The binder in this study covers a patch of the copper chaperone CopZ from Maribacter where helices, strands and a loop meet, mixing hydrophobic side chains with polar and charged ones. The target sequence may represent just one domain of the protein.

Target sequence: MKFKVLFLFVTIFTLATNASLAQEDATLPAEIESSFSSTILVGIDGMACQEGCADKISSNLMETEGVVSSEISFENKNGLITFDPTIISIEEVKAVITNTKVKDYVYTINAITTKDN

The starting design is a helical minibinder of 93 residues: SFFFERIKEMILRLIEKIKKYGGVEEFLEEVEEAEGEPENLEKLIELTKKAISILMEIREKEEEGEEENEEKIKKLVEEFKKIMKEIIKLLKQ

Backbone model:
């Protein structure tokens, strides 16, 4: 008798807790992330290959606070970068690219297009 | 809630970015003191997006570097202040 009452109490408490958590979470995170991000397409000069240049630029961008994603392409000579404008500016994103150090390569930006929806 | 705290952090960062233009410092304390998620969270999100858009417009005008943009930036700061007043009104409901 005592175990059945204890089991029922624990079960009811667990279900109530899970229901509360489930009500708060699923739709707001995606809406917040998609609604507040900004995306730019930048033209990049000076890359010599995907692995040595483009991937290093992308790695440095992904280590930067406020950068959500980066797709740097040697083939296309560009980068598609999504960031949080409340943390980082377009000028700061540009600086990460131009300050990236790989041997003697010099990276410059020739164009920027804002793609905010 | 967790998502309200993220939006609140974004609003605080927006105010800090605009602070150099003056007249927005009073909003920092009012936003920091907000404790509960507002009933109209969708409106809060909408107003926050408008505020972000204004920040990006101000940055664009600064990058152009033209003296005639100083008046445009002042008008954008006044629009930002109006949005902050609406946000604070929501936070106090």
């Amino acid at each position: 008798m005592k175990f059945k009452v204890l089991f029922l109490f624990v079960t009811i408490f667990t279900l109530a807790t899970n229901a509360s958590l489930a009500q708060e979470d699923a739709t707001l995170p995606a809406e917040i992330e998609s609604s507040f991000s900004s995306t730019i397409l930048v033209g990049i000069d000076g890359m010599a290959c995907q692995e040595g240049c483009a991937d290093k630029i992308s790695s440095n961008l992904m280590e930067t606070e406020g950068v959500v994603s980066s797709e740097i392409s040697f083939e296309n000579k560009n980068g598609l970068i999504t960031f949080d404008p409340t943390i980082i500016s377009i000028e700061e994103v540009k600086a990460v690219i131009t300050n990236t150090k790989v041997k003697d390569y010099v990276y410059t930006i020739n164009a920027i297009t804002t793609k905010d929806n | 809630s967790f998502f309200f705290e993220r939006i609140k952090e974004m609003i605080l960062r927006l105010i800090e970015k605009i602070k150099k233009y003056g007249g927005v410092e009073e909003f920092l304390e009012e936003v920091e003191e907000a404790e509960g998620e507002p009933e109209n969270l969708e409106k809060l999100i909408e107003l926050t997006k408008k505020a972000i858009s204004i920040l990006m417009e101000i940055r664009e005008k600064e990058e152009e570097g033209e003296e005639e943009n100083e008046e445009k930036i002042k008008k954008l700061v006044e629009e930002f202040k109006k949005i902050m007043k609406e946000i604070i009104k929501l936070l106090k409901q």

All structures and outcomes here are computed, not measured, with binding changes reflecting how a structure prediction model rates each variant's interface.

At the start, the binder's first and third helices face the target. Binder M10, I45, T48, K49 and I52 gather around target F36, while R13, L14, I52, M56 and R59 meet the target loop running from D84 to S89. Each design is built from the best one so far, the incumbent, and compared with it.

## Design 1

Q: What happens when the binder receives R6V/K61L/L90V?

A: The calculation strongly disfavors it, and the starting design stays the incumbent. Binder R6 in helix 1, K61 in helix 3 and L90 in helix 4 have no persistent target contacts beforehand, yet the variant cannot be placed reliably on the target. Lost contacts do not explain this. Two charges disappear and a leucine shrinks, which might disturb the binder's own structure, but no substitution can be singled out.

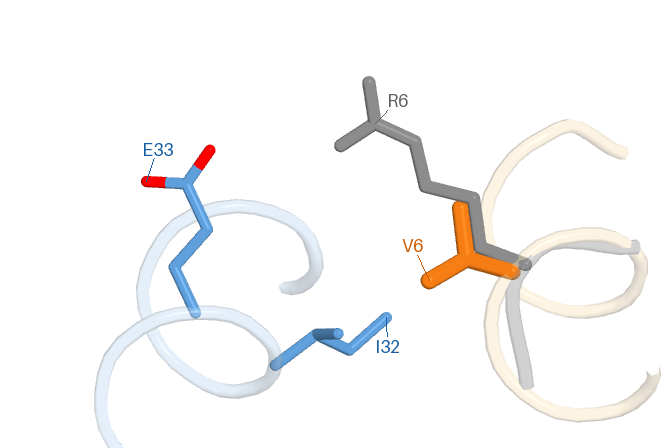
R6V near target I32 and E33, with the variant laid onto the earlier design's pose, the old side chain in gray, the new one in orange and target residues in blue. These views use one predicted model apiece and draw its polar contacts as dashes; the discussion ignores those that don't recur across predictions.

## Design 2

Q: How does I7Y/L41V/M56T compare with the incumbent?

A: It is expected to be a much weaker binder. In the incumbent, binder I7 rests on target I32, M56 lies against target S38 and P85, and L41 makes no lasting contact. The variant has no dependable binding pose. A bulky tyrosine might crowd helix 1, or the short, polar threonine might fail to reach where methionine does, but their effects cannot be separated.

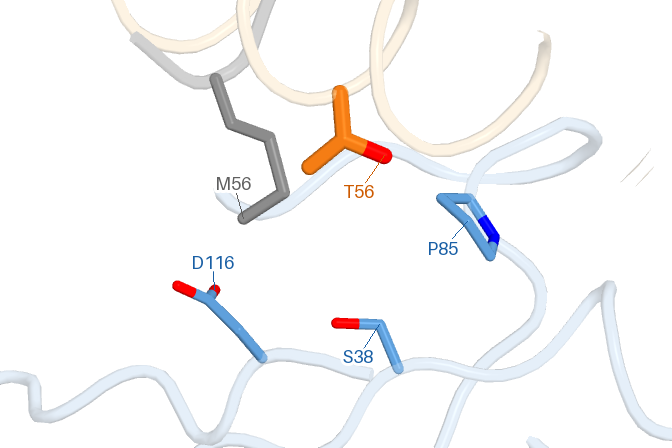
M56T with target S38, P85 and D116.

## Design 3

Q: What does M10L do on its own?

A: It is expected to reduce affinity sharply. Binder M10, in helix 1, leans on the ring of target F36, and with leucine the model no longer settles on a complex. Both side chains are hydrophobic and similar in size, so shape may matter: methionine is unbranched and flexible, whereas leucine forks near its tip and may fit this spot less easily.

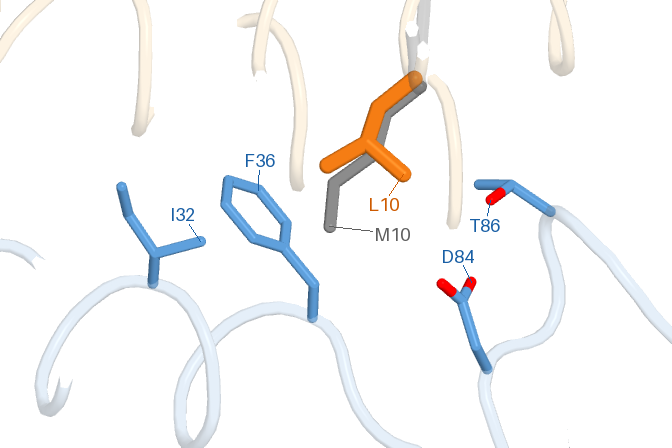
M10L, laid onto the earlier design's pose, with target I32, F36, D84 and T86.

## Design 4

Q: How does the binder respond to I52N?

A: It underperforms badly in silico. Binder I52, in helix 3, touches target F36, P85 and T86, bridging the target's helix and loop. With asparagine there, the predicted placement becomes uncertain. A plausible reason is that a polar amide is costly to bury against an aromatic ring and a proline, which offer it little hydrogen bonding.

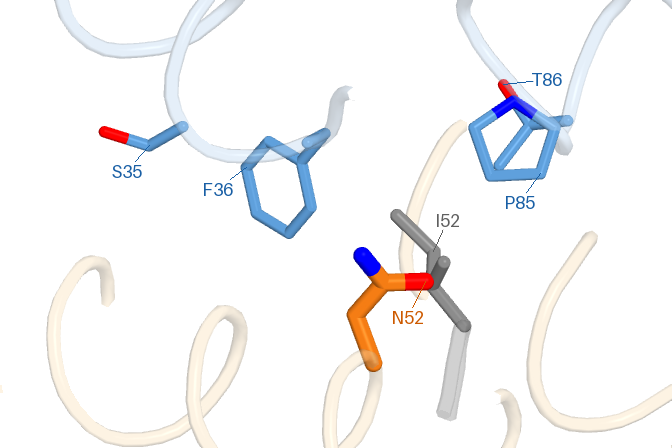
I52N with target S35, F36, P85 and T86.

## Design 5

Q: What comes of the charge reversal E63K?

A: The variant is far inferior by the score. Binder E63, in helix 3, sits against target E91, so two negative charges lie close together. Lysine could in principle turn that repulsion into attraction, yet no trustworthy pose emerges. The starting contacts do not account for this, and they show how little a single charge pair may reveal about a substitution.

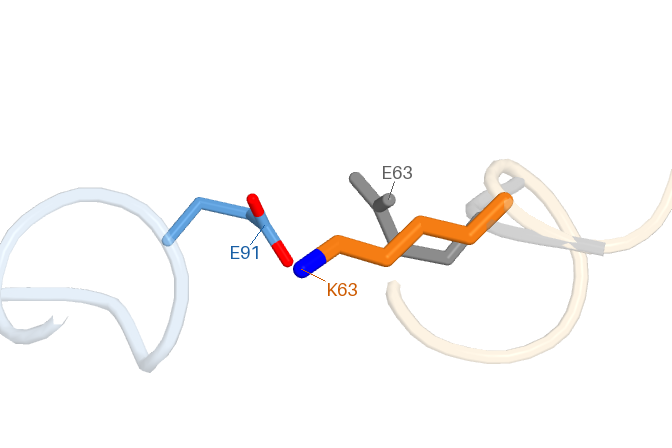
E63K, laid onto the earlier design's pose, with target E91.

## Design 6

Q: Where does I7L leave the design?

A: The calculation disfavors it. Binder position 7 trades its contact with target I32 for one with F36, and binder F3 loses touch with target L28. Leucine is as hydrophobic as isoleucine but branches farther from the backbone. In this setting, the new contact apparently does not make up for those given up along helix 1.

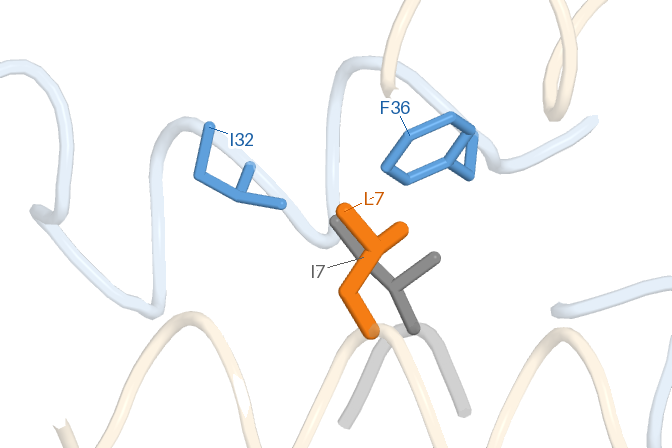
I7L with target I32 and F36.

## Design 7

Q: What is the effect of I52V?

A: It is expected to be a weaker binder, so the starting design remains the incumbent. Valine keeps the contact with target P85 but no longer reaches F36 or T86. It preserves isoleucine's branching and nonpolar character with one carbon fewer. Together with the larger setback from asparagine, this suggests that binder position 52 needs both hydrophobicity and enough length to span the gap.

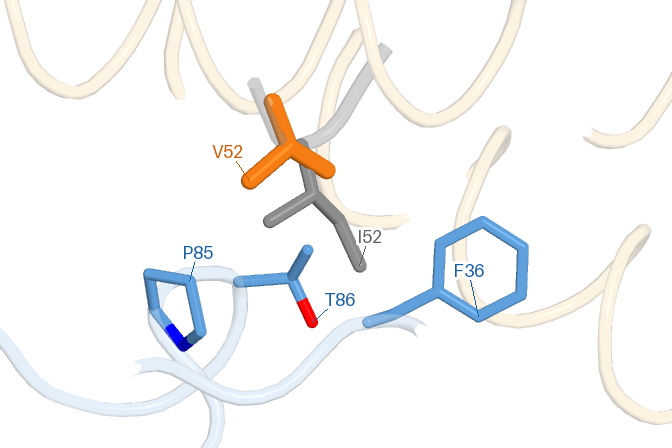
I52V with target F36, P85 and T86.

## Design 8

Q: How does R59W fare?

A: It is expected to enhance affinity greatly, and it becomes the incumbent. Binder R59, in helix 3, hydrogen bonds to the backbone of target P85 and touches S89. Tryptophan gives up that bond and lies against P85, S89 and I90. Its broad ring probably covers the proline and isoleucine better than a charged arginine can.

Binder M56 also gains contacts with target F83, I90 and T114, and E63 is no longer close to the like charge of target E91. Binder R13 loses target I87 and I52 loses T86, so the benefit may come from a wider resettling of the interface.

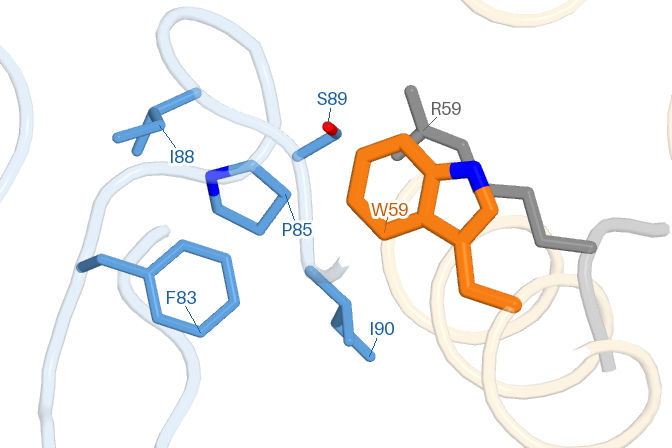
R59W with target F83, P85, I88, S89 and I90.

## Design 9

Q: With W59 in place, what does F3V/I7L/E60M bring?

A: It outperforms the incumbent in silico and replaces it, carrying all three substitutions forward. Binder E60, in helix 3, hydrogen bonds to the backbone of target T114. Methionine instead settles against I90, I112, T113 and T114, extending nonpolar contact onto a target strand. Binder M56 loses T114, while I52 regains T86.

In helix 1, binder F3 only grazes target P29, and V3 likewise just brushes I32. Position 7 goes from a faint contact with target F36 to firm packing. M60 is an appealing explanation for the gain, but it is not tested alone. I7L, disfavored by itself earlier, is at least tolerated in this company.

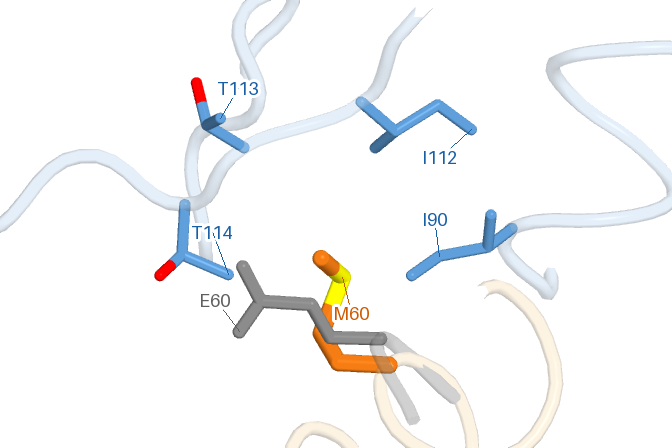
E60M with target I90, I112, T113 and T114.

## Design 10

Q: What follows from W59I?

A: The result is markedly inferior by the score. Isoleucine retains target I90 but loses P85 and S89. Binder K17 loses its packing and backbone hydrogen bond with target I87, and M10 loses T86. New contacts from binder F2, K17 and L55 to target P29, T86 and P85, respectively, do not compensate. Hydrophobicity alone seems insufficient at position 59, where tryptophan's breadth probably matters.

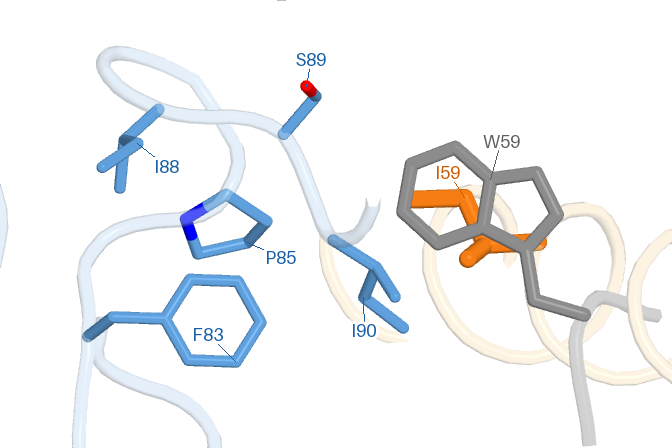
W59I with target F83, P85, I88, S89 and I90.

## Design 11

Q: How does the calculation treat V3S/L7F/M56F?

A: It disfavors the combination heavily. Binder S3 has no steady partner, and F7 meets target F36 as leucine did. F56 keeps methionine's contacts with target S38, F83, P85 and I90 and adds I40 and T114. Binder R13 gains a hydrogen bond to target T86, while M60 loses T113. The contacts do not readily explain so large a drop. The rigid rings may strain the fit, but no one substitution can be blamed.

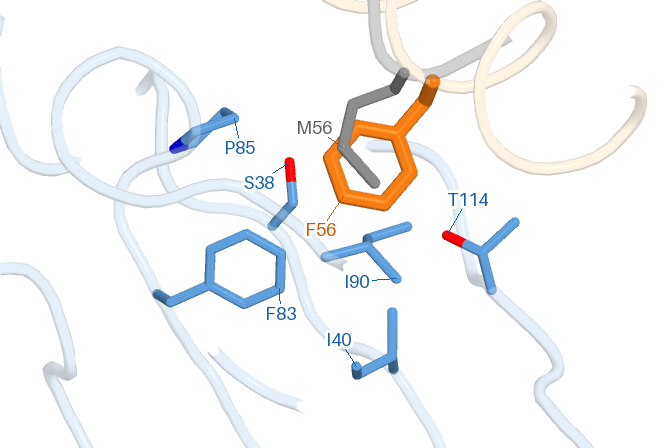
M56F with target S38, I40, F83, P85, I90 and T114.

## Design 12

Q: What is the outcome of L7Q/K17A/L55I?

A: A much weaker binder is expected, and the model finds no convincing way to dock it. In the incumbent, binder L7 contacts target F36 and L55 only skims P85. Binder K17, in helix 1, lies against target I87, hydrogen bonds to its backbone and forms a salt bridge with E92. Alanine cannot supply those polar interactions, and glutamine puts a polar group beside F36. Either could contribute, as could the altered branching at position 55.

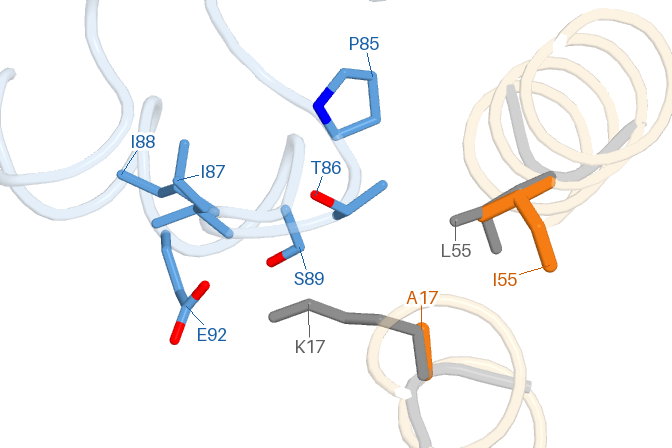
K17A/L55I, laid onto the earlier design's pose, with target P85, T86, I87, I88, S89 and E92.

## Design 13

Q: What difference does M10V make?

A: It is about level by the score, and the incumbent keeps M10. Valine holds on to target F36 but loses T86, while binder R13 gains hydrogen bonds to T86, including its backbone. These changes may offset each other. Position 10 can therefore accept a smaller, branched side chain. The earlier leucine result may reflect that residue's particular shape or the different background.

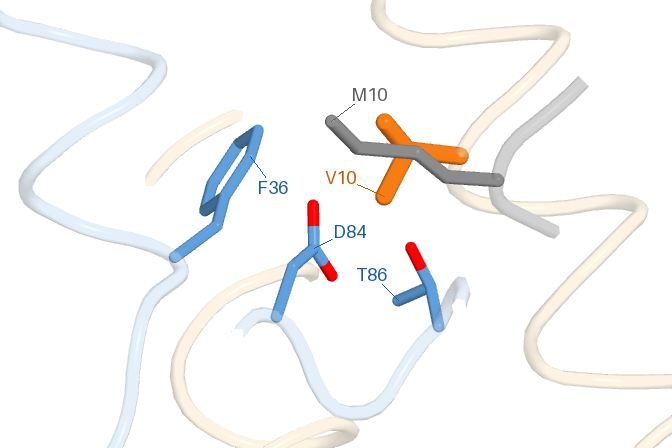
M10V with target F36, D84 and T86.

## Design 14

Q: How does T48I/K49Y/W59E perform?

A: It underperforms in silico. In helix 3, binder I48 still meets target F36, and Y49 keeps S35 and F36. E59 touches target S89 and I90 and hydrogen bonds to the I90 backbone, but loses P85. As with W59I, binder K17 shifts from target I87 to T86, M10 loses T86 and F2 gains P29. The shared pattern suggests that W59 helps hold the binder's alignment on the loop, though the other two substitutions may also affect the outcome.

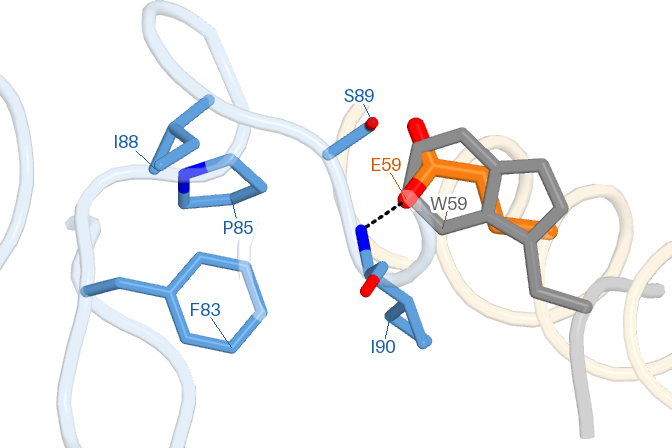
W59E with target F83, P85, I88, S89 and I90.

## Design 15

Q: What happens with L14Y?

A: It is expected to reduce affinity substantially. Binder L14, in helix 1, rests on target T86, and the tyrosine variant has no well-defined pose on the target. There may be too little room beside the loop for a long aromatic side chain with a polar tip, although the uncertain structure cannot confirm a clash.

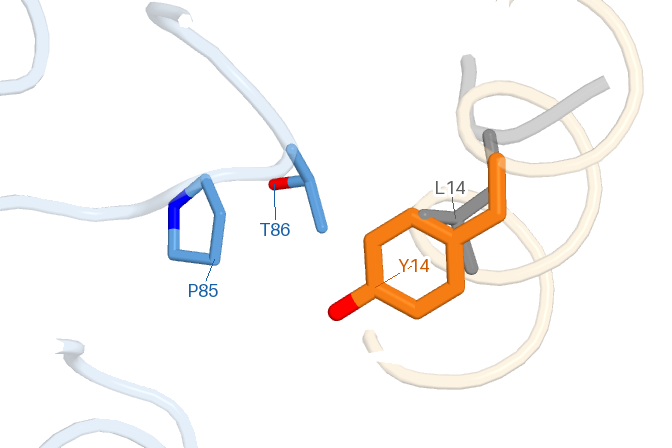
L14Y with target P85 and T86.

## Design 16

Q: How does M10L/I52R/M56I compare?

A: It is strongly disfavored by the calculation. Binder L10 keeps target F36 but loses T86. R52 still touches F36 and P85 and adds hydrogen bonds to the backbone of target S35 and S37, but it too loses T86. I56 retains target S38, F83 and P85 while losing I90. Binder K17 gains T86 but loses its salt bridge with E92. The new hydrogen bonds apparently cannot offset these losses and the cost of a charge at a nonpolar site, though the blame cannot be divided among the substitutions.

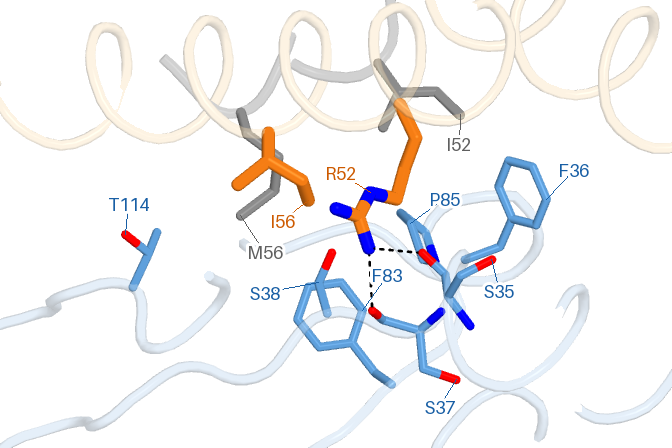
M56I/I52R with target S35, F36, S37, S38, F83, P85 and T114.

## The resulting binder

The best overall is design 9, which carries F3V/I7L/R59W/E60M. It has a confidently modelled interface and is expected to be a much stronger binder than the starting design.

Final sequence: SFVFERLKEMILRLIEKIKKYGGVEEFLEEVEEAEGEPENLEKLIELTKKAISILMEIWMKEEEGEEENEEKIKKLVEEFKKIMKEIIKLLKQ

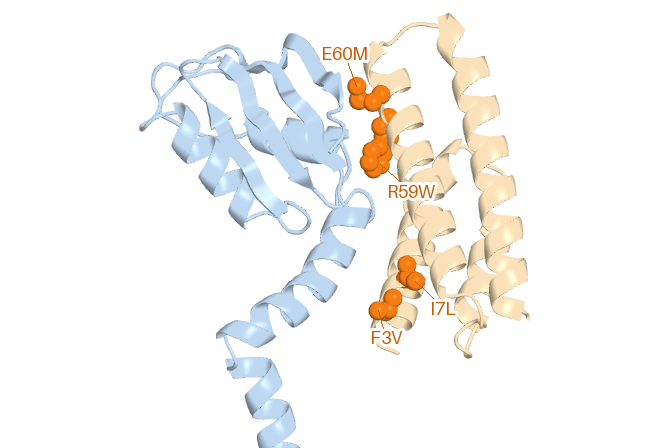
The whole final complex, with the target in pale blue, the binder in pale orange and side chains that differ from the start as orange spheres.

## What this target wants

The predictions favor a continuous, largely nonpolar face running from target F36 across P85 and T86 to I90 and I112. The clearest preferences are a broad aromatic side chain at binder position 59, where tryptophan covers P85, S89 and I90, and isoleucine at 52, long enough to link F36 with the loop. Flexible methionines at 56 and 60 extend that face onto the target's strands, though their evidence comes from combined substitutions.

Around target F36, the favored design has binder L7, M10, I45, T48 and K49, with valine an acceptable alternative at 10. Binder R13 and L14 cover target T86. At the rim, binder R6, K17 and E63 form modelled salt bridges with target E33, E92 and K94, respectively, with E63 still near the like charge of E91.

The calculations argue against shortening position 52 or making it polar, giving up the ring at 59, placing tyrosine at 14 or reversing the charge at 63. Leucine at 10 also fares poorly in both designs that contain it. Extra contacts or hydrogen bonds are not enough in themselves: the predictions favor side chains that fit the surface while preserving the packing around F36 and the loop.